# A nanobody interface with a tyrosine phosphatase domain protein

Target, a tyrosine specific protein phosphatases domain-containing protein: MTDPIVLPLEKVRNPRDLGGYIGYEGRKVKMRRLLRTGKISDITPHDEKFLLNYGLTKIIDLRSPLECRKMPDSQIPGVDHIDLSISTDDNTKGGKKDLAKVFAVYRKDQYAGFRMMCDRYRSHVVKEHAQNSLHKILEVLANTENGAVLYHCSEGKDRTGIVTVMILYLLGVDMETIRQDYLYSNYMLNSYRAIRDQKMKEDGENLCFRANMRILGSVSDAFLDTSLIAIEKEFGGIDNYLREKVGVTPQLRDRLRELYLED

Starting nanobody (VHH): DVQLQESGGGSVQAGGSLTLSCTASGLFLIENSYGWYRQAPGKERELIATIGVIDVTKYKDSVQGRFIITRDNTGDNTKSTVTLQMNRLKPEDTAVYYCNTRDMMDLTETWGQGTRVTVSS

Folding the sequences together gives this model.
């Protein structure tokens, strides 16, 4: 497996280029075409220059409308900014009453965060809105002849990870390589989770609460498998899911392979 | 972005009380924790009280039992009022007091401008 390509960005978490993975017919995914990151809300002039020099032409924001309002992306001149959210409502942030109840449970129930993450991963593949957005994301990719497309959520691990699974699968990358790319987000986000835990510890939050918050900041085989098992059981497997629910035609798949795999 | 406005500083005799207020405006403030810091002349800024996302409070030993931090959010979580009730003030409490907030999900941090507290003998 090729090592993940990490981009040298100062204020963007989890920034990676998907180039170099072995895809359909042994053809490598092209460098400088498919970028995955966390949010780009406060990038430095260095980050902007790097991305422009790297060929960035489009940014796809996978976050909910409320997340986008809270932390708007930096506007980069000459780059198209496209909102294609994976979820429609702000229930991931909760209403004030619901979120307060969830946090109170986190002090007592060490598995509450784990179950919430599993529920979210199922939702990211079974909801019609998510399926429609994935189709539109793939169409943006199919219409991008040159330059890089960057797609992101908040930390670049969950919604970004699921989108990456589908893209790499369509490019013919083997599932074990895809899984290792997904799990690499834990390595990329180690410092983020550690700093967050330290601040919660300073606030006096108990270990049970902090453990729940740590799992919310993590990726796991169990989370990804919740998505994949839902696809298997409810939609007849990933090929059928992509064809019937996401609307991927052989023509769309072949176009993506033409544009994003090396000859 | 979160906006912070501090108020309530001033001069008081030793043994007196003051209430500092920090009003935050933003989105999703339910995810924010708050801290009061102070900086005496020539000294490092020090954390003296925190209130976490589920209202857990923690105090530096030097203010424990004298200072009380509280938080009240509006129903839509677009405003928070964070209060530091300071009782039995000592000349050693003389400092500029700063409100700080951090979104505990993405670690974005905002500082207030500071409000001066002077405690005379």
């Amino acid at each position: 497996m090729t090592d993940p390509i990490v981009l040298p960005l100062e204020k963007v978490r989890n920034p990676r280029d998907l180039g170099g993975y072995i895809g359909y017919e042994g053809r490598k995914v092209k460098m400088r075409r498919l970028l995955r990151t966390g949010k780009i809300s406060d990038i430095t002039p260095h980050d902007e220059k790097f991305l422009l020099n790297y060929g960035l032409t489009k940014i796809i924001d996978l976050r909910s409308p409320l997340e986008c309002r809270k932390m708007p992306d930096s506007q980069i001149p000459g780059v198209d900014h496209i909102d294609l959210s994976i979820s429609t409502d702000d229930n991931t942030k909760g209403g004030k009453k619901d979120l307060a109840k969830v946090f109170a449970v986190y002090r007592k129930d060490q598995y509450a965060g784990f179950r919430m993450m599993c529920d979210r991963y199922r939702s990211h593949v079974v909801k019609e809105h998510a399926q429609n957005s994935l189709h539109k994301i793939l169409e943006v990719l199919a219409n991008t002849e040159n330059g890089a497309v960057l797609y992101h959520c908040s930390e670049g691990k969950d919604r970004t990870g699921i989108v990456t699974v589908m893209i790499l699968y369509l490019l013919g990358v083997d599932m074990e390589t895809i899984r290792q790319d997904y799990l690499y987000s834990n390595y990329m986000l180690n410092s983020y989770r550690a700093i967050r835990d330290q601040k919660m510890k300073e606030d006096g939050e108990n270990l049970c609460f902090r453990a729940n918050m740590r799992i919310l900041g993590s990726v796991s085989d169990a989370f990804l498998d919740t998505s994949l098992i839902a696809i298997e059981k409810e939609f007849g497997g990933i090929d059928n899911y992509l064809r019937e629910k996401v609307g991927v035609t052989p023509q769309l798949r072949d176009r993506l392979r033409e544009l994003y795999l090396e000859d | 972005d979160v906006q912070l406005q501090e108020s309530g500083g001033g001069s008081v005799q030793a043994g007196g009380s003051l209430t500092l207020s920090c009003t935050a405006s933003g989105l999703f403030l339910i995810e924010n924790s708050y801290g009061w810091y102070r900086q005496a002349p020539g000294k490092e800024r020090e954390l003296i009280a925190t209130i976490g996302v589920i209202d857990v409070t923690k105090y530096k030993d030097s203010v424990q039992g004298r200072f009380i931090i509280t938080r009240d959010n509006t129903g839509d979580n677009t405003k928070s009022t964070v209060t530091l009730q300071m009782n039995r003030l000592k000349p050693e409490d003389t400092a500029v007091y700063y409100c700080n907030t951090r979104d505990m999900m993405d670690l974005t941090e905002t500082w207030g401008q500071g409000t001066r507290v002077t405690v005379s003998s």

The site on the target was mostly helical. It included a basic patch around Lys70, with Arg13 and Lys39 on nearby loops, and a helix bearing Leu99, Phe103 and Arg107. Another helix ran from Tyr192 past Lys199 to Asp203, followed by a loop containing Gly204 and Glu205. All three of the nanobody's binding loops, CDR1, CDR2 and CDR3, reached this surface.

Residues are numbered sequentially along each chain, without an antibody numbering scheme. Every structure and effect described here was predicted by computation, and none was measured. Each mutant was made from the best design so far, the incumbent, and compared with it.

## CDR3 and the basic residues around it

Mutating the binder's threonine 108 to aspartate was predicted to impair binding. This CDR3 threonine had only grazed the target's Met71, and the mutant could not be placed reliably on the target. So marginal a contact did not explain the loss.

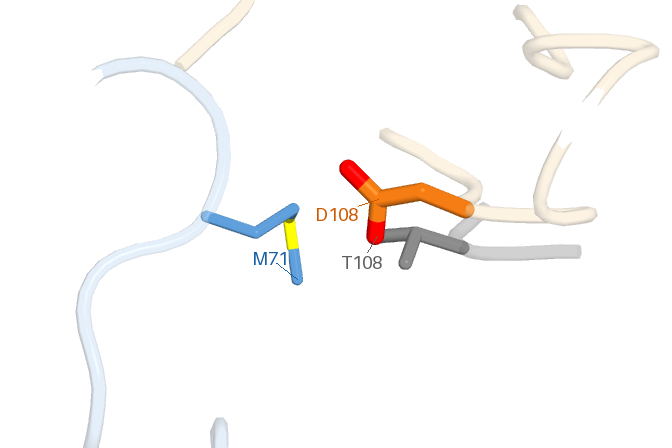
Threonine 108 to aspartate beside target Met71, with the old side chain in gray, the new one in orange and the target in blue. Here and below, any dashes link polar atoms that lie close in one sampled model; a bond that most other predictions lack is treated as absent in the text.

Changing arginine 102 to asparagine, also in CDR3, was predicted to strengthen binding greatly. The arginine had rested against the target's Lys199, bringing two positive charges together. Asparagine stayed against that lysine and formed a hydrogen bond with it, so the gain probably came from trading repulsion for a favorable polar contact. Elsewhere, binder Asp106 gained a salt bridge to target Lys70 but approached the like-charged Glu155, while binder Ile54 and Met105 lost some packing. This mutant became the incumbent.

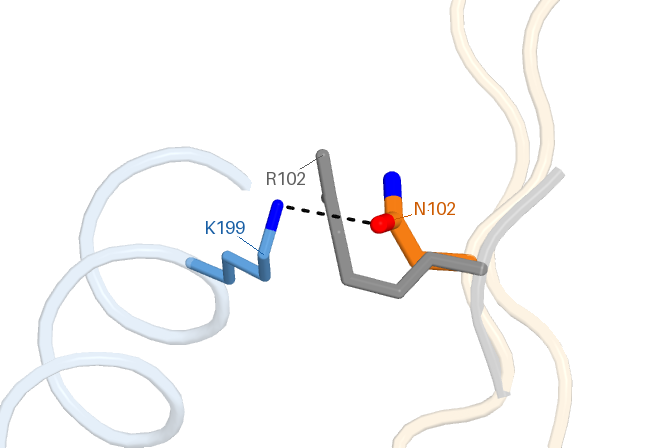
Arginine 102 to asparagine, with target Lys199.

For leucine 27 to isoleucine together with aspartate 106 to lysine, the predicted effect was strongly negative. In CDR1, Leu27 had lain against the target's Arg69 and Lys70, while in CDR3, Asp106 had formed salt bridges with the target's Lys39 and Lys70. No dependable complex emerged. A lysine placed between two others could have been repelled, but the altered branching at position 27 might also have mattered.

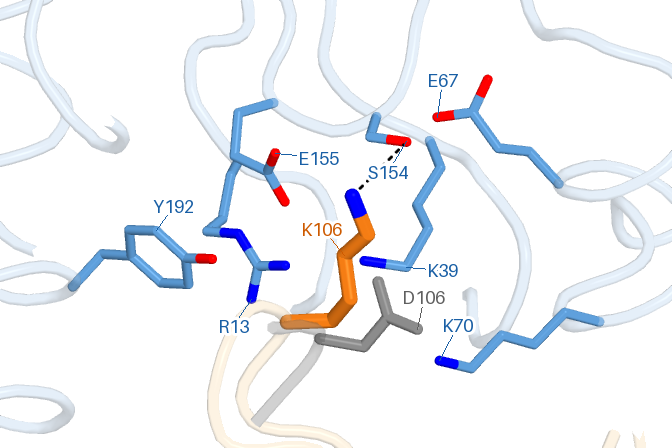
Aspartate 106 to lysine, among target residues including Arg13, Lys39, Lys70 and Glu155.

Mutation of asparagine 102 to serine was expected to reduce affinity sharply, and it left the binding arrangement uncertain. Serine is also neutral and polar, but may have been too short to reproduce asparagine's hydrogen bond and packing with target Lys199. Simply lacking a positive charge here was apparently not enough.

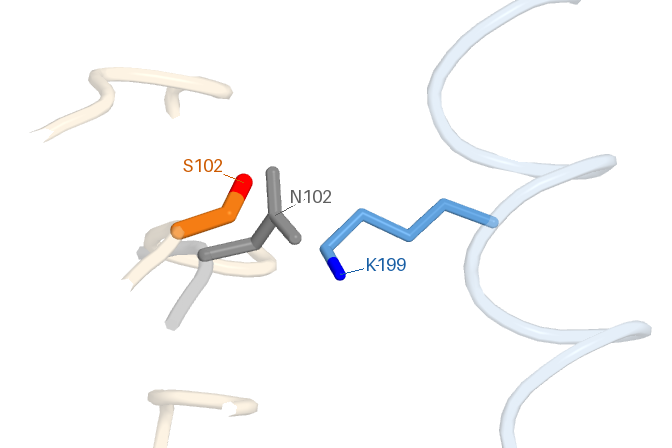
Asparagine 102 to serine, with target Lys199.

Combining threonine 57 to arginine with threonine 108 to asparagine was predicted to weaken binding. In CDR2, Thr57 had brushed the target's Asp203, and the arginine found no consistent partner. Binder Asn108 lay against target Met71, as the incumbent's threonine now did. Some contacts even appeared elsewhere, including a backbone hydrogen bond between binder Asp1 and target Lys70, so the contacts did not account for the decline.

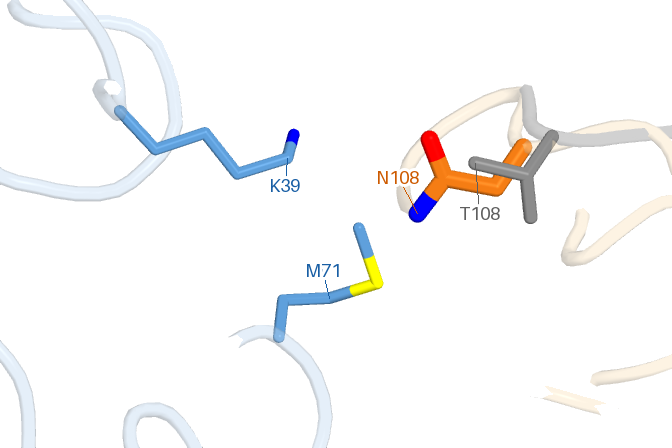
Threonine 108 to asparagine, near target Lys39 and Met71.

Threonine 108 to aspartate, this time on the Asn102 background, had a large negative predicted effect. The threonine had been packed against target Met71, and the mutant gave no trustworthy bound structure. A carboxylate is a poor partner for methionine, so this design may have lost support that it needed.

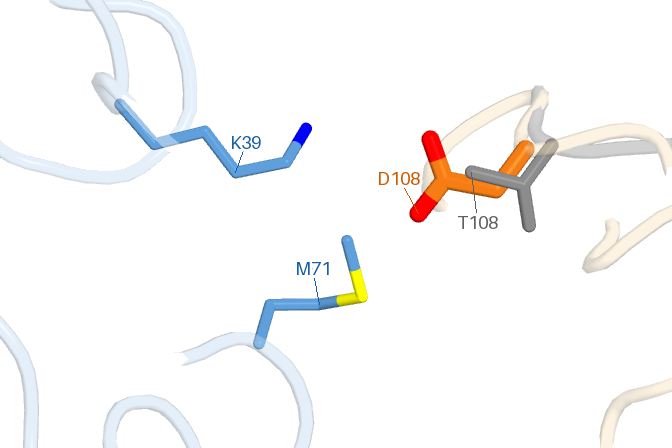
Threonine 108 to aspartate, near target Lys39 and Met71.

## Around the target's Asp203 and Lys70

A mutant carrying serine 33 to lysine and threonine 50 to valine was predicted to impair binding severely. Both positions had faced the target's Asp203: Ser33 in CDR1 made a hydrogen bond, and Thr50 in CDR2 sat against it. The mutant's placement was unresolved. Lysine might have been too long despite its complementary charge, and valine removed a hydroxyl beside an acid, but neither mutation was tested alone.

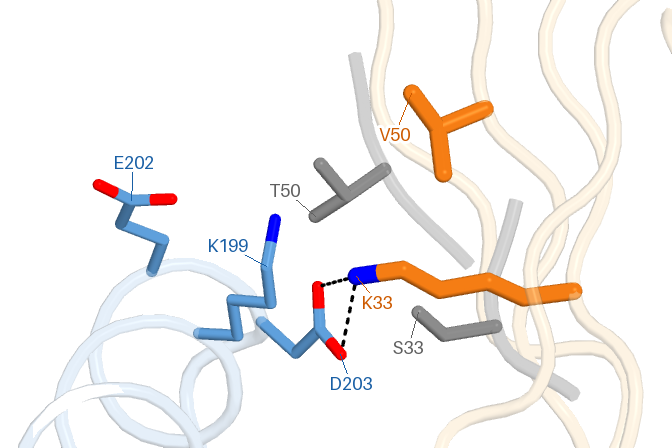
Serine 33 to lysine and threonine 50 to valine, with target Lys199, Glu202 and Asp203.

Leucine 27 to glutamate, paired with methionine 104 to aspartate, was expected to reduce affinity greatly. Leu27 had leaned on the target's Arg69 and Lys70, and Met104 in CDR3 on the target's Lys199 and Met200. Although both acids were introduced near positive charges, no reliable complex resulted. Lysine and arginine also offer long nonpolar stems, and losing hydrophobic packing at either position may have outweighed any attraction.

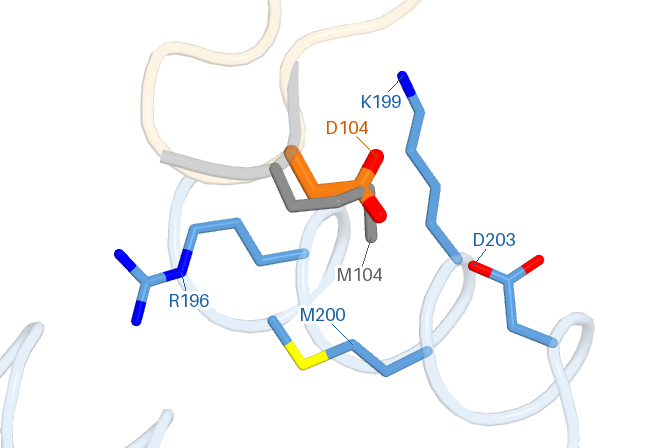
Methionine 104 to aspartate, with target Arg196, Lys199, Met200 and Asp203.

Changing valine 56 to proline was predicted to weaken binding markedly. This CDR2 valine had covered the target's Asp203, Gly204 and Glu205, where the helix gave way to a loop. The mutant could not be positioned with confidence. Proline restricts the backbone and removes its amide hydrogen, which may have distorted CDR2.

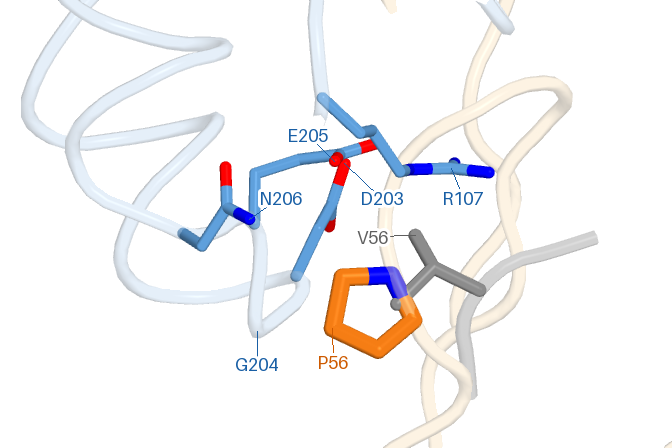
Valine 56 to proline, overlaid on the earlier design's pose, near target Asp203, Gly204 and Glu205.

With threonine 50 to serine and aspartate 103 to arginine, the predicted effect was heavily negative. Serine removed a methyl group beside target Asp203, while arginine reversed the charge of a CDR3 residue that had formed a salt bridge with target Lys70. The reversal seemed the likelier cause, but the paired mutations and the lack of a credible complex left this unproven. The incumbent still differed from the start only by Asn102.

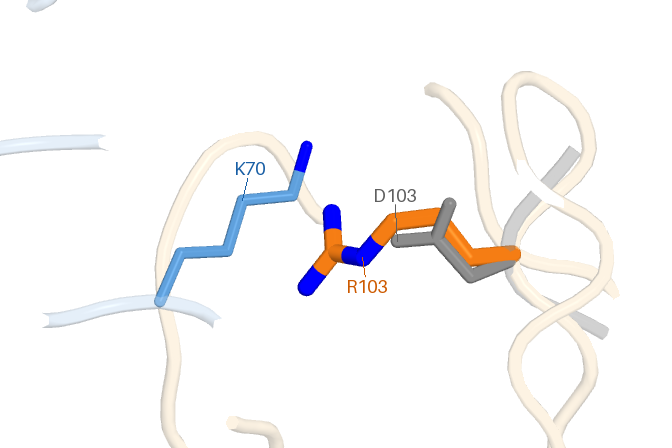
Aspartate 103 to arginine, with target Lys70.

## CDR2 at Arg107 and CDR1 at Leu66

Isoleucine 54 to serine, together with threonine 108 to aspartate, was predicted to improve binding. In CDR2, Ile54 had nestled against the target's Ala100, Phe103, Ala104 and Arg107. Serine instead formed hydrogen bonds with the target's Arg107 and Glu205 and touched its Phe209. Backbone hydrogen bonds also linked binder positions 53 and 54 to that glutamate, while binder Asp108 only skimmed target Met71.

Because Asp108 alone had been strongly unfavorable on the same incumbent, the gain could be assigned to Ser54. Its small polar side chain probably let the loop settle against the target's charged residues. Both mutations were carried forward.

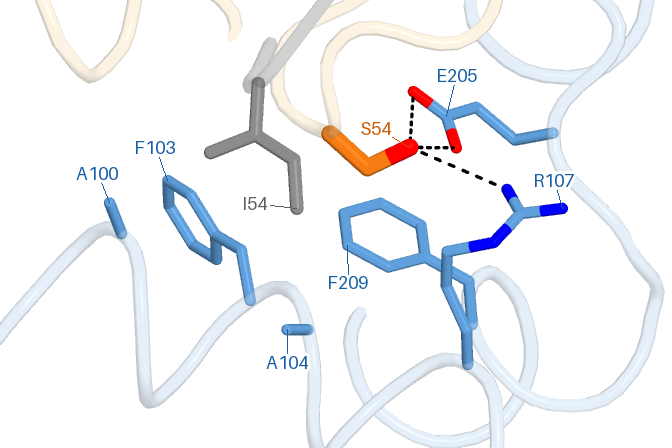
Isoleucine 54 to serine, among target residues including Phe103, Arg107, Glu205 and Phe209.

Mutating phenylalanine 28 to methionine in CDR1 was expected to enhance affinity. The ring had contacted the target's Leu66, Lys70 and Lys93. Methionine kept the first two, and the neighboring binder Leu27 now reached target Leu66 as well. A flexible, slimmer side chain may have let the pair fit this helix better. The Met28 mutant became the incumbent.

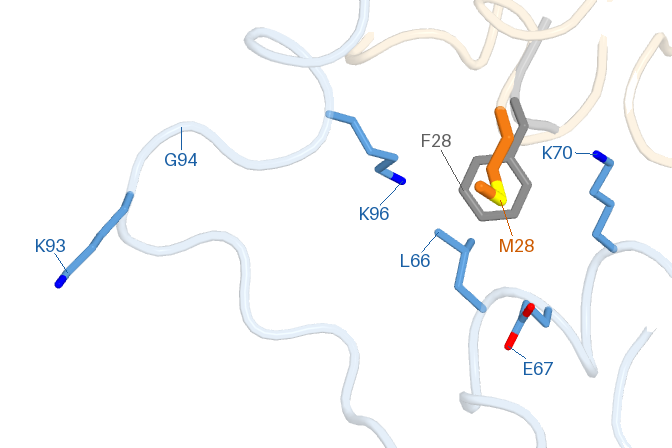
Phenylalanine 28 to methionine, near target residues including Leu66, Lys70 and Lys93.

## Side chains across the three loops

Leucine 107 to tryptophan in CDR3 was predicted to impair binding substantially. Leucine had lain along the target's Tyr192, Ile195 and Arg196. Tryptophan kept those contacts, reached target Lys199 and made a backbone hydrogen bond with target Arg13. However, binder Asn102 lost its hydrogen bond to that lysine, and binder Asp106 lost its packing against target Lys39. The bulky ring seemed to have gained contacts at the expense of more valuable ones.

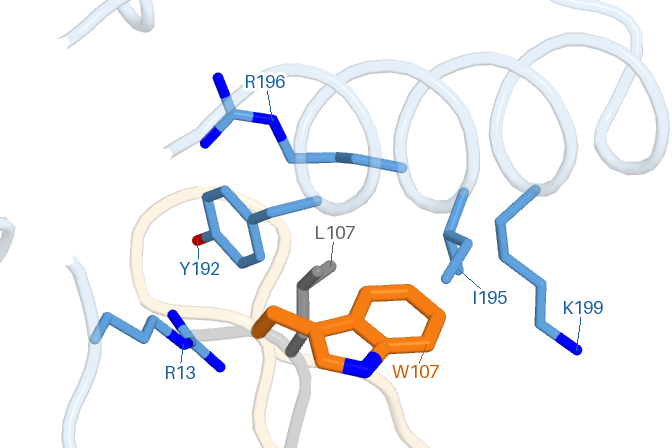
Leucine 107 to tryptophan, with target Arg13, Tyr192, Ile195, Arg196 and Lys199.

Changing methionine 28 to glutamine left predicted binding about the same. Glutamine still met the target's Leu66 and Lys70, although binder Leu27 lost its contact with that leucine. This suggested that a flexible chain of similar length mattered more than either hydrophobicity or the extra Leu27 contact. Met28 was retained.

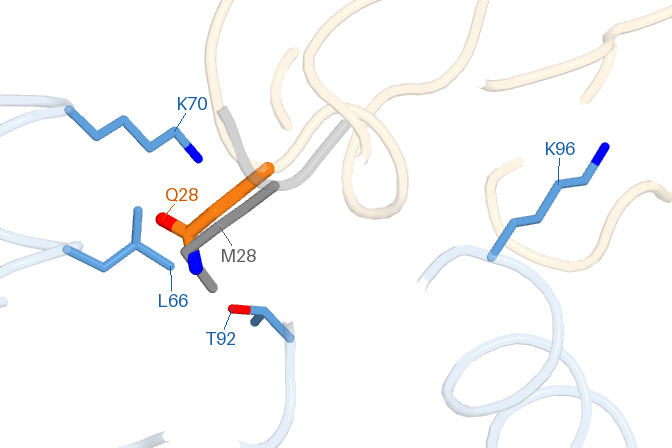
Methionine 28 to glutamine, with target Leu66, Lys70, Thr92 and Lys96.

The predicted effect of aspartate 106 to alanine was essentially neutral. Alanine preserved the backbone hydrogen bond with target Arg13. It gave up the salt bridges to the target's Lys39 and Lys70, but also removed a negative charge from beside the target's Glu155, and these changes may have offset each other. The incumbent kept Asp106.

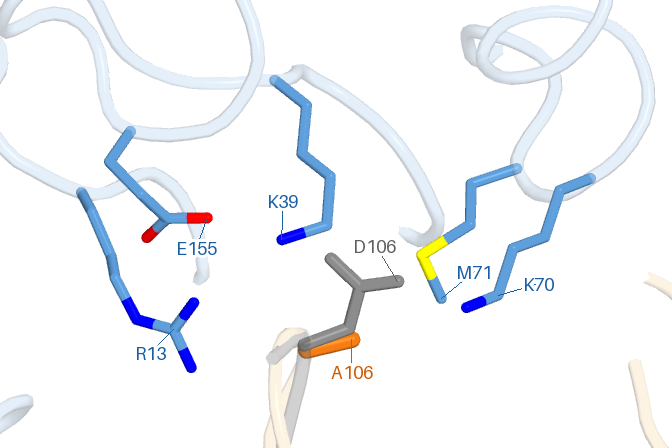
Aspartate 106 to alanine, with target Arg13, Lys39, Lys70, Met71 and Glu155.

Reverting serine 54 to isoleucine was predicted to weaken binding greatly, and no convincing complex was obtained. Isoleucine lacked the hydroxyl that had bonded to the target's Arg107 and Glu205. This supported the importance of Ser54, at least in designs carrying Asp108, and the serine stayed.

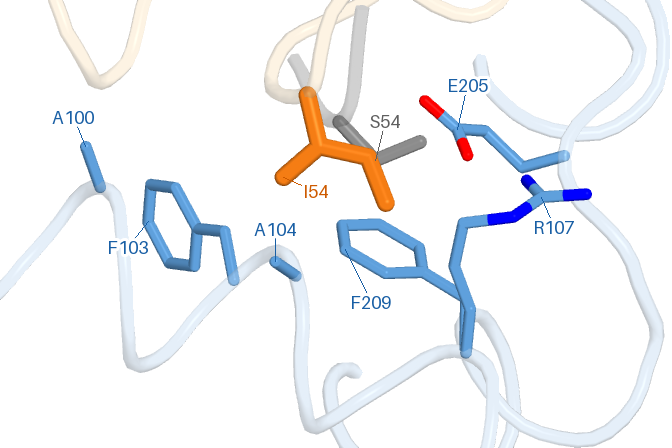
Serine 54 to isoleucine, overlaid on the earlier design's pose, near target Phe103, Arg107, Glu205 and Phe209.

## The whole interface

The best design carried phenylalanine 28 to methionine, isoleucine 54 to serine, arginine 102 to asparagine and threonine 108 to aspartate. It was predicted to bind far better than the start, with a confidently modelled interface.

Its sequence: DVQLQESGGGSVQAGGSLTLSCTASGLMLIENSYGWYRQAPGKERELIATIGVSDVTKYKDSVQGRFIITRDNTGDNTKSTVTLQMNRLKPEDTAVYYCNTNDMMDLDETWGQGTRVTVSS

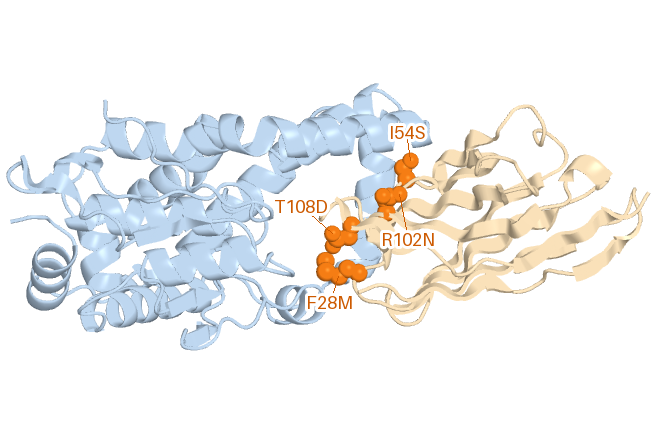
The final complex, with the target in pale blue, the binder in pale orange and the side chains that differ from the start as orange spheres.

The predictions most clearly favored neutral hydrogen-bonding side chains at two binder positions: asparagine at 102, facing target Lys199, and serine at 54, facing target Arg107 and Glu205. At binder position 28 they preferred a flexible methionine or glutamine against target Leu66 and Lys70. Binder position 106 accepted aspartate or alanine, while Asp108 was tolerated only alongside Ser54 and showed no benefit of its own.

They also favored keeping the binder's moderately sized hydrophobic Val56 and Leu107. Paired mutations suggested, less firmly, preserving its nonpolar Leu27 and Met104, its small polar Ser33 and Thr50 beside target Asp203, and its acidic Asp103 opposite target Lys70. The choices to avoid were arginine or serine at 102, proline at 56, tryptophan at 107 and, probably, new positive charges facing the target's Lys39 and Lys70.